Target, the bacterial TfoX C-terminal domain-containing protein: MTELTSMTNIGAEMARKLRAVGIHSAEELMETGSKEAFFRLKTLYPQVCLVHLYTLEGAVQNVEFNSLSRDQKRDLRAFSDCLKGRTPPPPKAANPSENEDRL
Starting binder, a nanobody: QVQLVESGGGPVEAGGSLRLSCAASGRTSSIDFMAWFRQAPGKEREFLSVLSLKSGITSIADSVKGRFTMSRDPAKITVYLQMNGLKPEDTAVYYCAAFRLSDGGNMNSAEGYKDWGQGTQVTVSS

Here is the predicted structure of the unmutated complex.
Amino acid sequence: MTELTSMTNIGAEMARKLRAVGIHSAEELMETGSKEAFFRLKTLYPQVCLVHLYTLEGAVQNVEFNSLSRDQKRDLRAFSDCLKGRTPPPPKAANPSENEDRL
Amino acid sequence: QVQLVESGGGPVEAGGSLRLSCAASGRTSSIDFMAWFRQAPGKEREFLSVLSLKSGITSIADSVKGRFTMSRDPAKITVYLQMNGLKPEDTAVYYCAAFRLSDGGNMNSAEGYKDWGQGTQVTVSS
């Protein structure tokens, strides 16, 4: 029953997308996990990318997504599958934290 | 510990259709996703499709989108690959595989999967 927007890293837009894929509360997101939630979101919203997976994992762990360890980010990147036969959009060169995603 | 059995392969004429099945048995409670791959002679295993057992949502490779559809039997751990508009280029061994989130890795890469069926041959004649 706890609102999604009460979670670290989860704003109104992410909460709306999560509800669209059947995740309606903080408890449901924690039960679902970041990877399954990301898979559902990516299917419905093609623009969803690796940074959103970091955001979801941070929410589940109750830490800011920039605080995820290098090993955690590597594991999440492996799941994100930027190699699905599509070139990901080029990152915008404006935010140092976004540059960490380019390993 | 998990057994995956593919069926439904065989010869088919170009333009035809086949439906492949994969049944999972054994300790299936840890499986999060089921996937289809294929391997043509002399090539690496190619990702085709994956389905979440939790949500029923599927993802399909662009190379077969519009022709292949993955689905499941909601009552059991059985997934299907419906293949329409088959071409000689679709000739391959088709594999079912099971993915566990706990193992980590990439669902669209064969290296992310530890449990595989033995494969079923699809041969498309022109």

Everything said here about binding comes from computer modelling, structures and outcomes alike; nothing has been measured at the bench. Residues are numbered sequentially along each chain, not by an antibody scheme.

The modelled site lies mostly on target helices. One stretch offers Lys35, Glu36, Phe39, Arg40 and Thr43; another offers Asp75, Ala78, Phe79, Cys82 and Leu83. Two exposed aromatics, Phe39 and Phe79, therefore sit among charged neighbors. In the starting design, binder residues Phe33 (CDR1) and Val50, Ser52, Ile57 and Ser59 (CDR2) rest against target Phe39. Ser52 and Ser55 hydrogen-bond to Glu36, while CDR3 residues Phe99, Leu101 and Met107 cover Phe79.

Each design changes the parent sequence, meaning the best design so far. A substitution is carried forward only if it is predicted to improve on that parent.

## Design 1: N106L

What happens when the binder's Asn106, in CDR3, becomes leucine?

Prediction: N106L is strongly damaging, and the parent sequence stays unchanged. The Asn106 side chain hydrogen-bonds to the backbone of target Ala78 and also rests against that residue. With leucine, the model finds no dependable placement. A likely reason is that leucine's nonpolar side chain cannot hydrogen-bond.

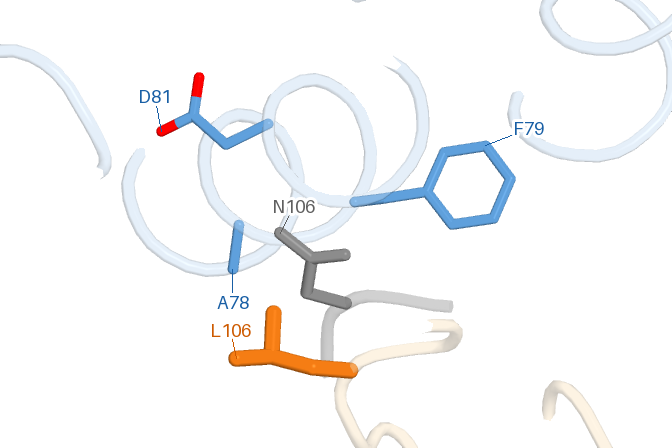
Close-up of N106L, with the old side chain gray, the new one orange and target residues Ala78, Phe79 and Asp81 blue. Here and below, any dashes link polar atoms that lie close in one sampled model; the text goes by what most predictions agree on, which may be fewer bonds.

## Design 2: N106V

Does a smaller nonpolar residue, valine, suit binder position 106?

Prediction: a large loss, so Asn106 is kept. Its polar link to the Ala78 backbone and its contact with Ala78 are again replaced by an uncertain pose. Valine is more compact than leucine but equally unable to hydrogen-bond, which may be what the two substitutions share.

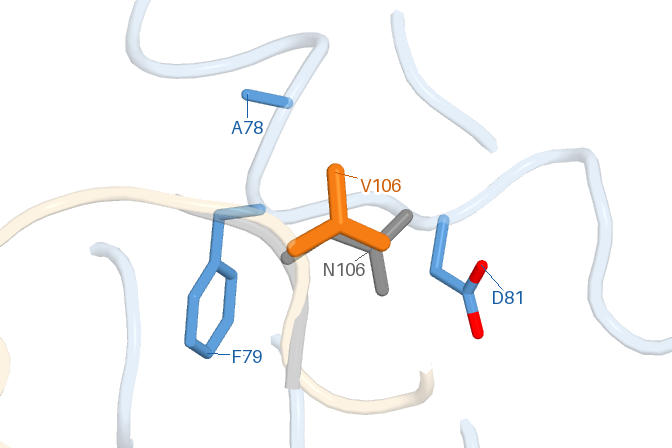
Close-up of N106V, laid onto the earlier design's pose, with target residues Ala78, Phe79 and Asp81.

## Design 3: G104R

Target Asp71 and Asp75 are acidic. What does arginine do at binder Gly104, in CDR3?

Prediction: G104R is damaging, though less severely than the asparagine replacements, and it is not kept. Gly104 only grazes Lys35 and Asp75. Arg104 forms salt bridges with Asp71 and Asp75, and binder Asn108 gains a hydrogen bond to the backbone of Cys82. These contacts look favorable and do not explain the loss.

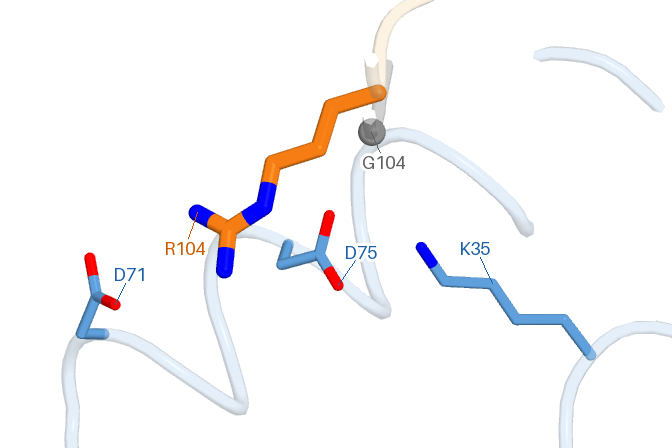
Close-up of G104R, with target residues Lys35, Asp71 and Asp75.

## Design 4: S55D

How does aspartate fare in place of the binder's Ser55, in CDR2, near both Glu36 and Arg40?

Prediction: strongly damaging; serine remains. Ser55 hydrogen-bonds to target Glu36 and lies against Arg40, but the aspartate version has no reliable pose. Placing a negative charge near Glu36 may cause repulsion that the nearby Arg40 does not offset.

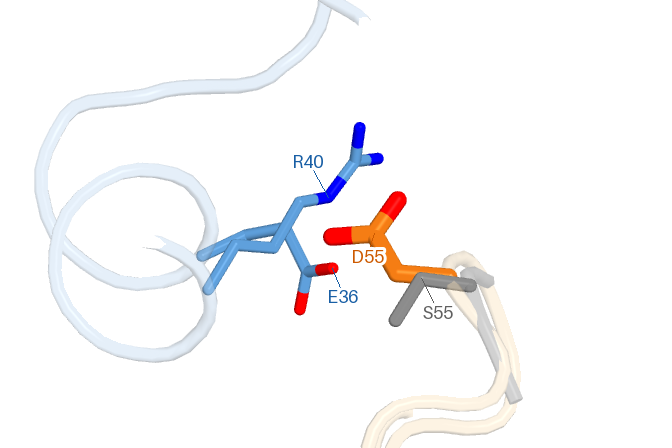
Close-up of S55D, laid onto the earlier design's pose, with target residues Glu36 and Arg40.

## Design 5: V50I

Can binder Val50, in CDR2, take the slightly larger isoleucine?

Prediction: a large loss, and the parent sequence keeps valine. Val50 packs against target Phe39; with Ile50 that arrangement is no longer modelled with confidence. Both residues are nonpolar, so the extra bulk is a plausible culprit, although the contacts alone cannot confirm it.

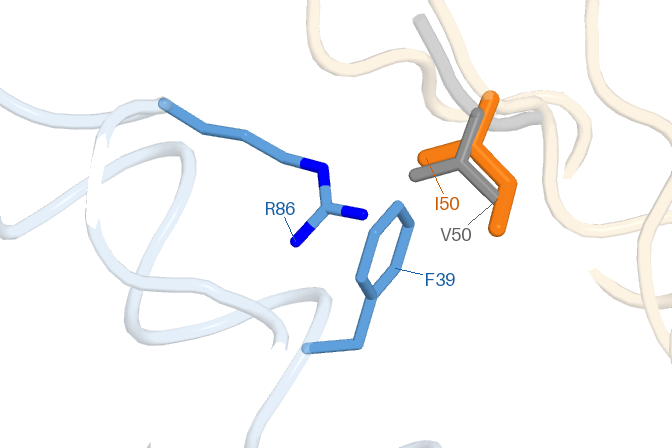
Close-up of V50I, with target residues Phe39 and Arg86.

## Design 6: F99L

Is leucine an adequate stand-in for the binder's Phe99, in CDR3?

Prediction: F99L is heavily damaging and is dropped. Phe99 stacks its bulk against target Phe79, whereas the leucine version gives no trustworthy interface. Leucine is still nonpolar, so the missing aromatic ring may be what matters.

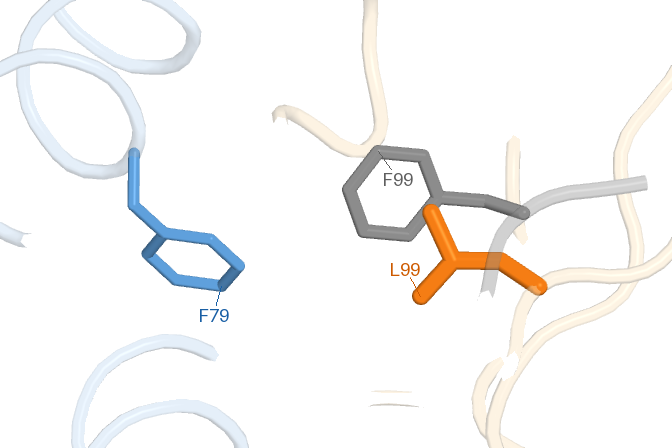
Close-up of F99L, with target residue Phe79.

## Design 7: G105V

What does a side chain add at binder Gly105, in CDR3?

Prediction: a plain loss, so glycine stays. Gly105 lightly contacts Asp75, Ala78 and Phe79. Val105 packs more firmly on Ala78, and Asn108 gains a hydrogen bond to the Cys82 backbone. The gains do not account for the result; added bulk at a tight spot is one possible reason.

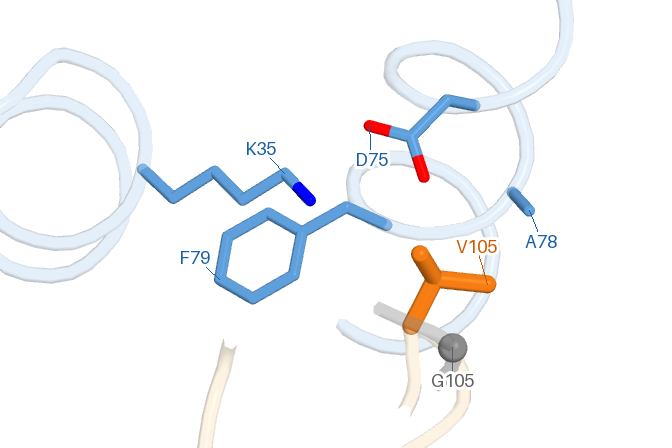
Close-up of G105V, with target residues Lys35, Asp75, Ala78 and Phe79.

## Design 8: S55N

At binder position 55, does the neutral, polar asparagine work?

Prediction: S55N brings a large loss and is not adopted. The serine's hydrogen bond to Glu36 and its contact with Arg40 give way to a pose the model cannot support. Asparagine carries no charge, so repulsion cannot be the whole story here; its larger size may also count against it.

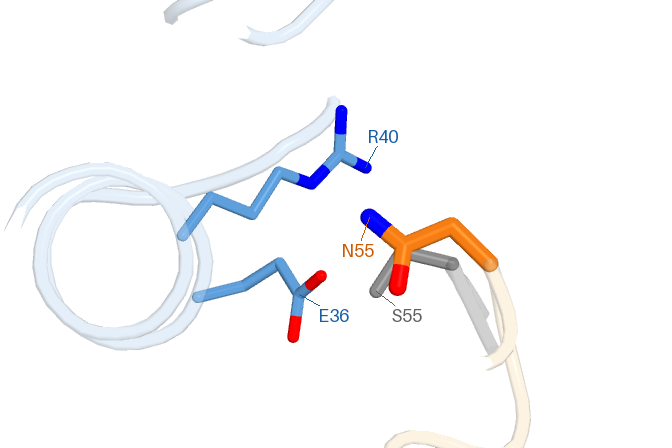
Close-up of S55N, laid onto the earlier design's pose, with target residues Glu36 and Arg40.

## Design 9: S52H

Could histidine replace the binder's Ser52, in CDR2, beside Glu36 and Phe39?

Prediction: strongly damaging, leaving the parent sequence as it was. Ser52 both hydrogen-bonds to Glu36 and packs on Phe39. No confident arrangement replaces those contacts with His52. Histidine is polar and aromatic, but it is much larger than serine, and the site may lack room for it.

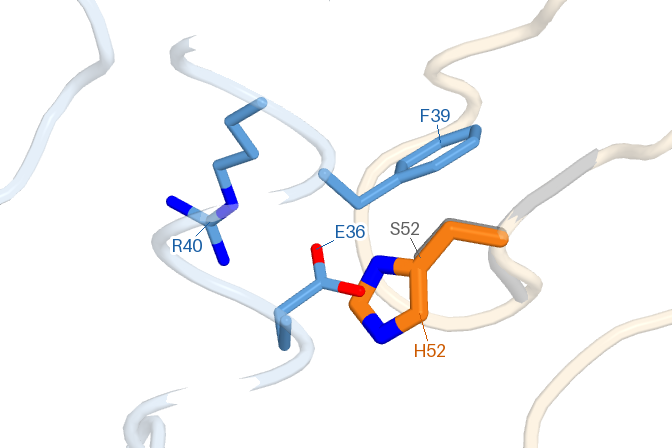
Close-up of S52H, laid onto the earlier design's pose, with target residues Glu36, Phe39 and Arg40.

## Design 10: G105F

What if binder Gly105 becomes phenylalanine, close to target Phe79?

Prediction: a large loss, deeper than with valine at the same position, so Gly105 is retained. The glycine's light contacts with Asp75, Ala78 and Phe79 give way to an unsettled pose. Size again fits the pattern: the larger side chain fares worse.

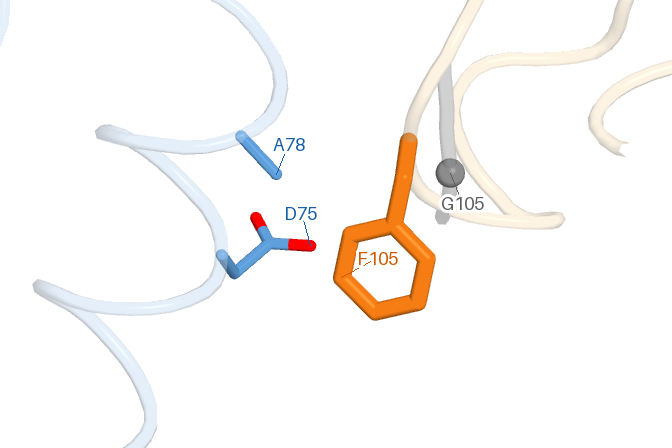
Close-up of G105F, with target residues Asp75 and Ala78.

## Design 11: S55G

Does binder position 55 need a side chain at all, or will glycine do?

Prediction: S55G is severely damaging, and serine is kept. Glycine has no side chain with which to replace serine's hydrogen bond to Glu36 or its packing on Arg40, and the modelled pose loses its certainty. The small hydroxyl group itself therefore seems useful.

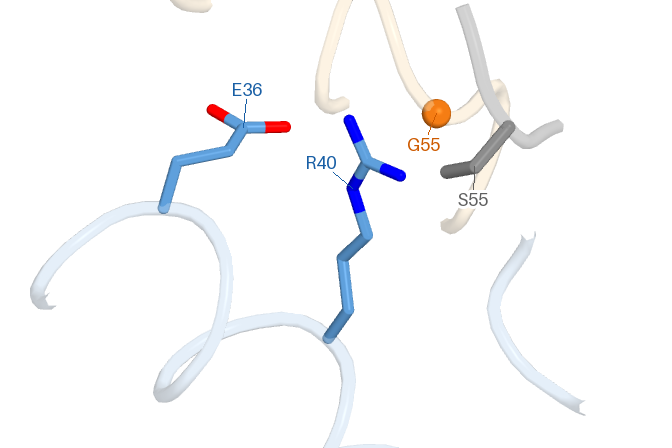
Close-up of S55G, with target residues Glu36 and Arg40.

## Design 12: K54Y

Binder Lys54, in CDR2, lies against target Glu36. How does tyrosine compare?

Prediction: a large loss, so the lysine is not replaced. Lys54 packs on Glu36, but the tyrosine version yields no dependable interface. The bulky, rigid ring may be hard to accommodate here.

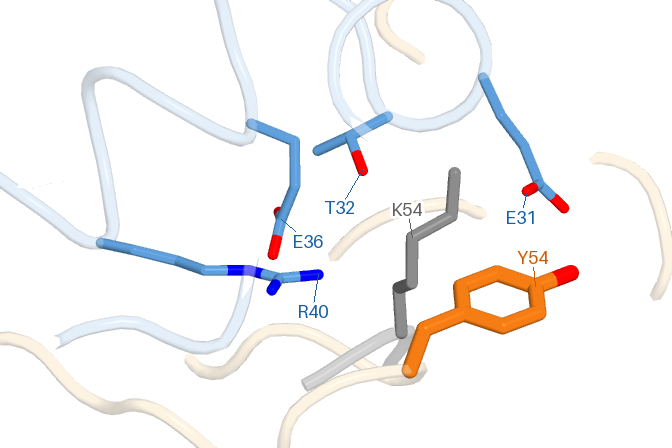
Close-up of K54Y, laid onto the earlier design's pose, with target residues Glu31, Thr32, Glu36 and Arg40.

## Design 13: V50P

What does proline do at binder position 50, facing target Phe39?

Prediction: V50P is damaging, though not as badly as isoleucine, and is left out. Pro50 still packs on Phe39, and Asn108 gains a hydrogen bond to the Cys82 backbone. However, binder Ser59 loses its own contact with Phe39. Proline's rigidity may disturb the neighboring CDR2 residues.

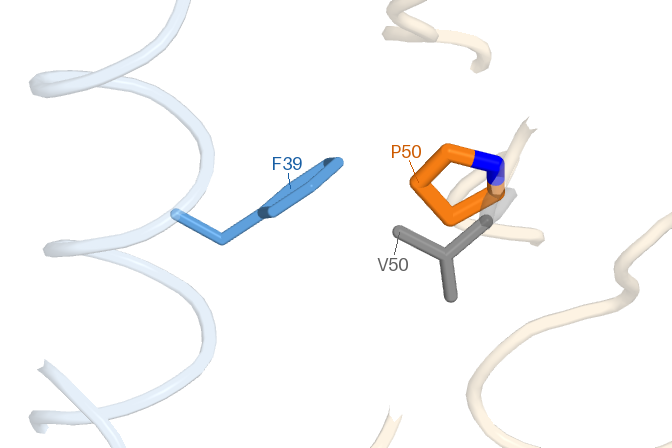
Close-up of V50P, with target residue Phe39.

## Design 14: K54L

How does leucine, uncharged and without a ring, behave at binder position 54?

Prediction: K54L is advantageous, a plain gain, and it joins the parent sequence. Lys54 and Leu54 both pack on Glu36, so the listed contacts do not show where the gain comes from. One possibility is that a nonpolar side chain pays less to leave water than a charged one.

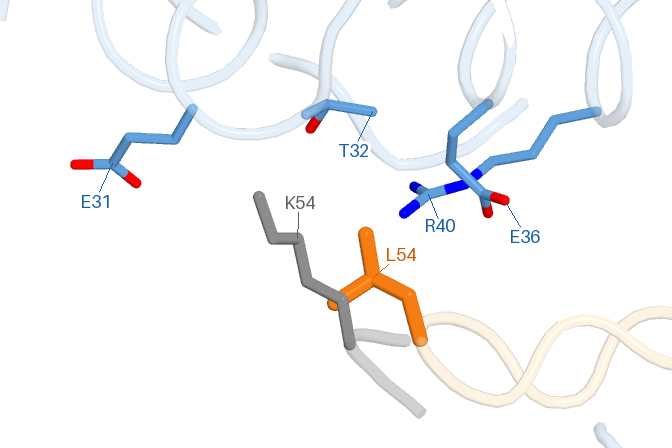
Close-up of K54L, with target residues Glu31, Thr32, Glu36 and Arg40.

## Design 15: L101V

With K54L in place, what follows from shortening binder Leu101, in CDR3, to valine?

Prediction: strongly damaging; Leu101 stays. Leucine packs on Lys35 and Phe79, while valine keeps only the Lys35 contact. Binder Phe33 newly reaches Phe79, but this does not rescue the design. The smaller side chain probably covers too little of Phe79.

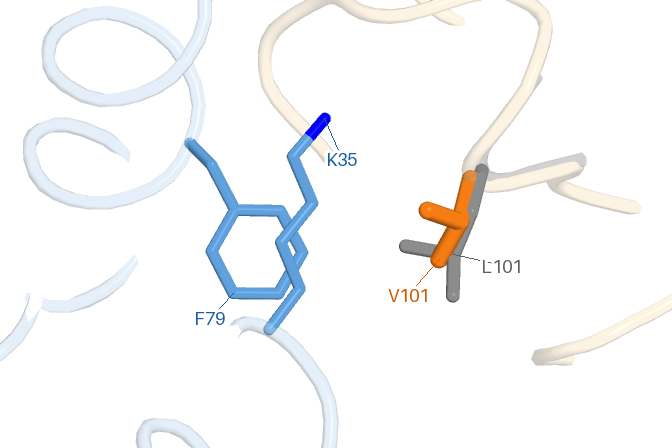
Close-up of L101V, with target residues Lys35 and Phe79.

## Design 16: I57V

Does binder Ile57, in CDR2, tolerate trimming to valine?

Prediction: I57V causes a large loss and goes no further. Ile57 spans Phe39, Arg40 and Thr43 on the target; after the substitution, the pose is no longer reliable. Valine is equally nonpolar but smaller, so reduced packing is a reasonable inference.

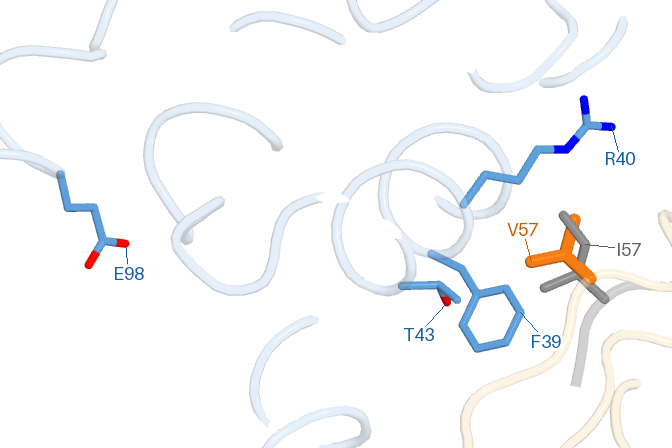
Close-up of I57V, with target residues Phe39, Arg40, Thr43 and Glu98.

## Design 17: S55D

Does S55D behave differently now that the parent sequence carries Leu54?

Prediction: no, it is still strongly damaging, and Ser55 remains. The hydrogen bond to Glu36 and the packing on Arg40 are again lost to an uncertain pose. Removing the neighboring lysine's charge does not make aspartate acceptable, and repulsion from Glu36 remains a plausible reason.

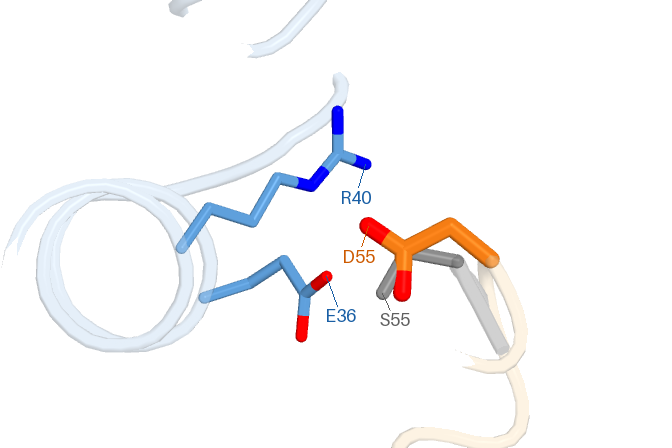
Close-up of S55D, laid onto the earlier design's pose, with target residues Glu36 and Arg40.

## Design 18: M107F

What changes when binder Met107, in CDR3, becomes phenylalanine?

Prediction: a clear gain, and M107F is carried forward with K54L. Met107 packs on Phe39, Phe79 and Cys82; Phe107 gives up Phe39 but adds Leu83. Binder Phe33 now also touches Phe79, and the Gly105 backbone hydrogen-bonds to Asp75. The aromatic side chain may suit this nonpolar patch better.

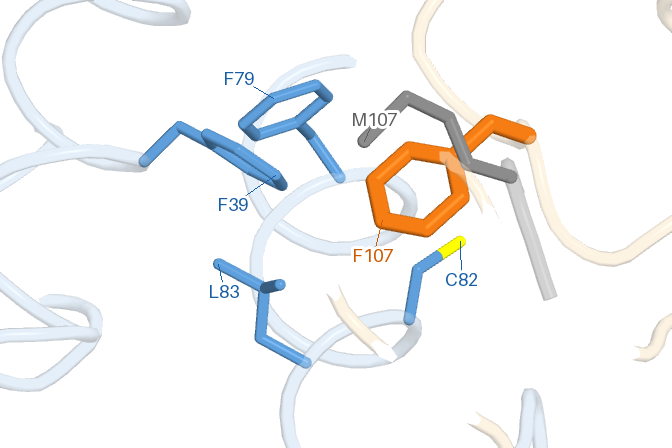
Close-up of M107F, with target residues Phe39, Phe79, Cys82 and Leu83.

## Design 19: L101F

Binder Leu101 lies between target Lys35 and Phe79. What does phenylalanine do there?

Prediction: L101F is advantageous and enters the parent sequence. Phe101 keeps the contacts with Lys35 and Phe79 and adds Glu36. The backbones of Phe101 and Gly104 also hydrogen-bond to Lys35. A larger aromatic surface plausibly helps, since the shorter valine does badly here.

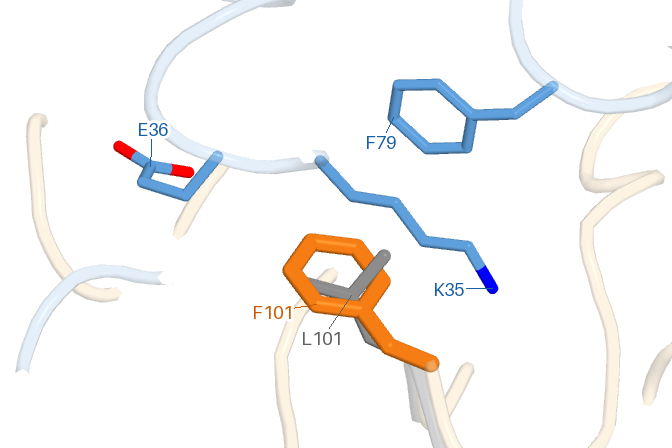
Close-up of L101F, with target residues Lys35, Glu36 and Phe79.

## The best design

The best design combines K54L/L101F/M107F, and its predicted gain over the starting nanobody is large: QVQLVESGGGPVEAGGSLRLSCAASGRTSSIDFMAWFRQAPGKEREFLSVLSLLSGITSIADSVKGRFTMSRDPAKITVYLQMNGLKPEDTAVYYCAAFRFSDGGNFNSAEGYKDWGQGTQVTVSS

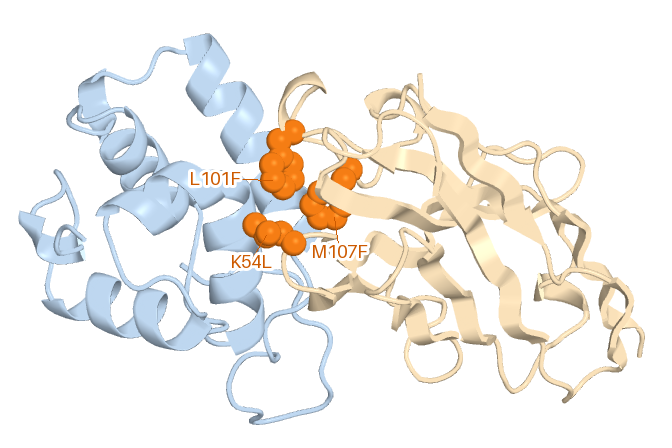
The whole final complex, with the target pale blue, the binder pale orange and the side chains that differ from the start shown as orange spheres.

## What this target wants from a binder

The predictions favor a nonpolar CDR3 surface over target Phe79 and its neighbors. Phenylalanine is preferred to leucine at position 101, and valine is poor there. At position 107, phenylalanine improves on methionine. Phe99 also resists change to leucine in the starting design, although it is not among the final design's listed contacts.

Around Phe39, CDR2 needs closely fitted nonpolar side chains: valine at 50, where isoleucine and proline both lose, and isoleucine rather than valine at 57. Beside Glu36, small serines serve best among the residues tried at 52 and 55. At 55, aspartate, asparagine and glycine all fail, which argues for both small size and a hydroxyl group. Position 54 favors leucine over lysine, but not tyrosine.

The CDR3 glycines are best left alone. Position 105 worsens with valine and more so with phenylalanine, and in the final model its backbone hydrogen-bonds to Asp75 and Phe79. At 104, only arginine was tried, and its new salt bridges bring no predicted benefit. Asn106 should stay polar on the evidence of leucine and valine, though its contact with Ala78 is not listed in the final interface.

What to avoid, then, is bulk at the serines and glycines, trimming at 57 and 101, and trusting an added charge or contact by itself. Most of the unsuccessful substitutions were judged before the three gains were combined, so their effects in the final design remain uncertain.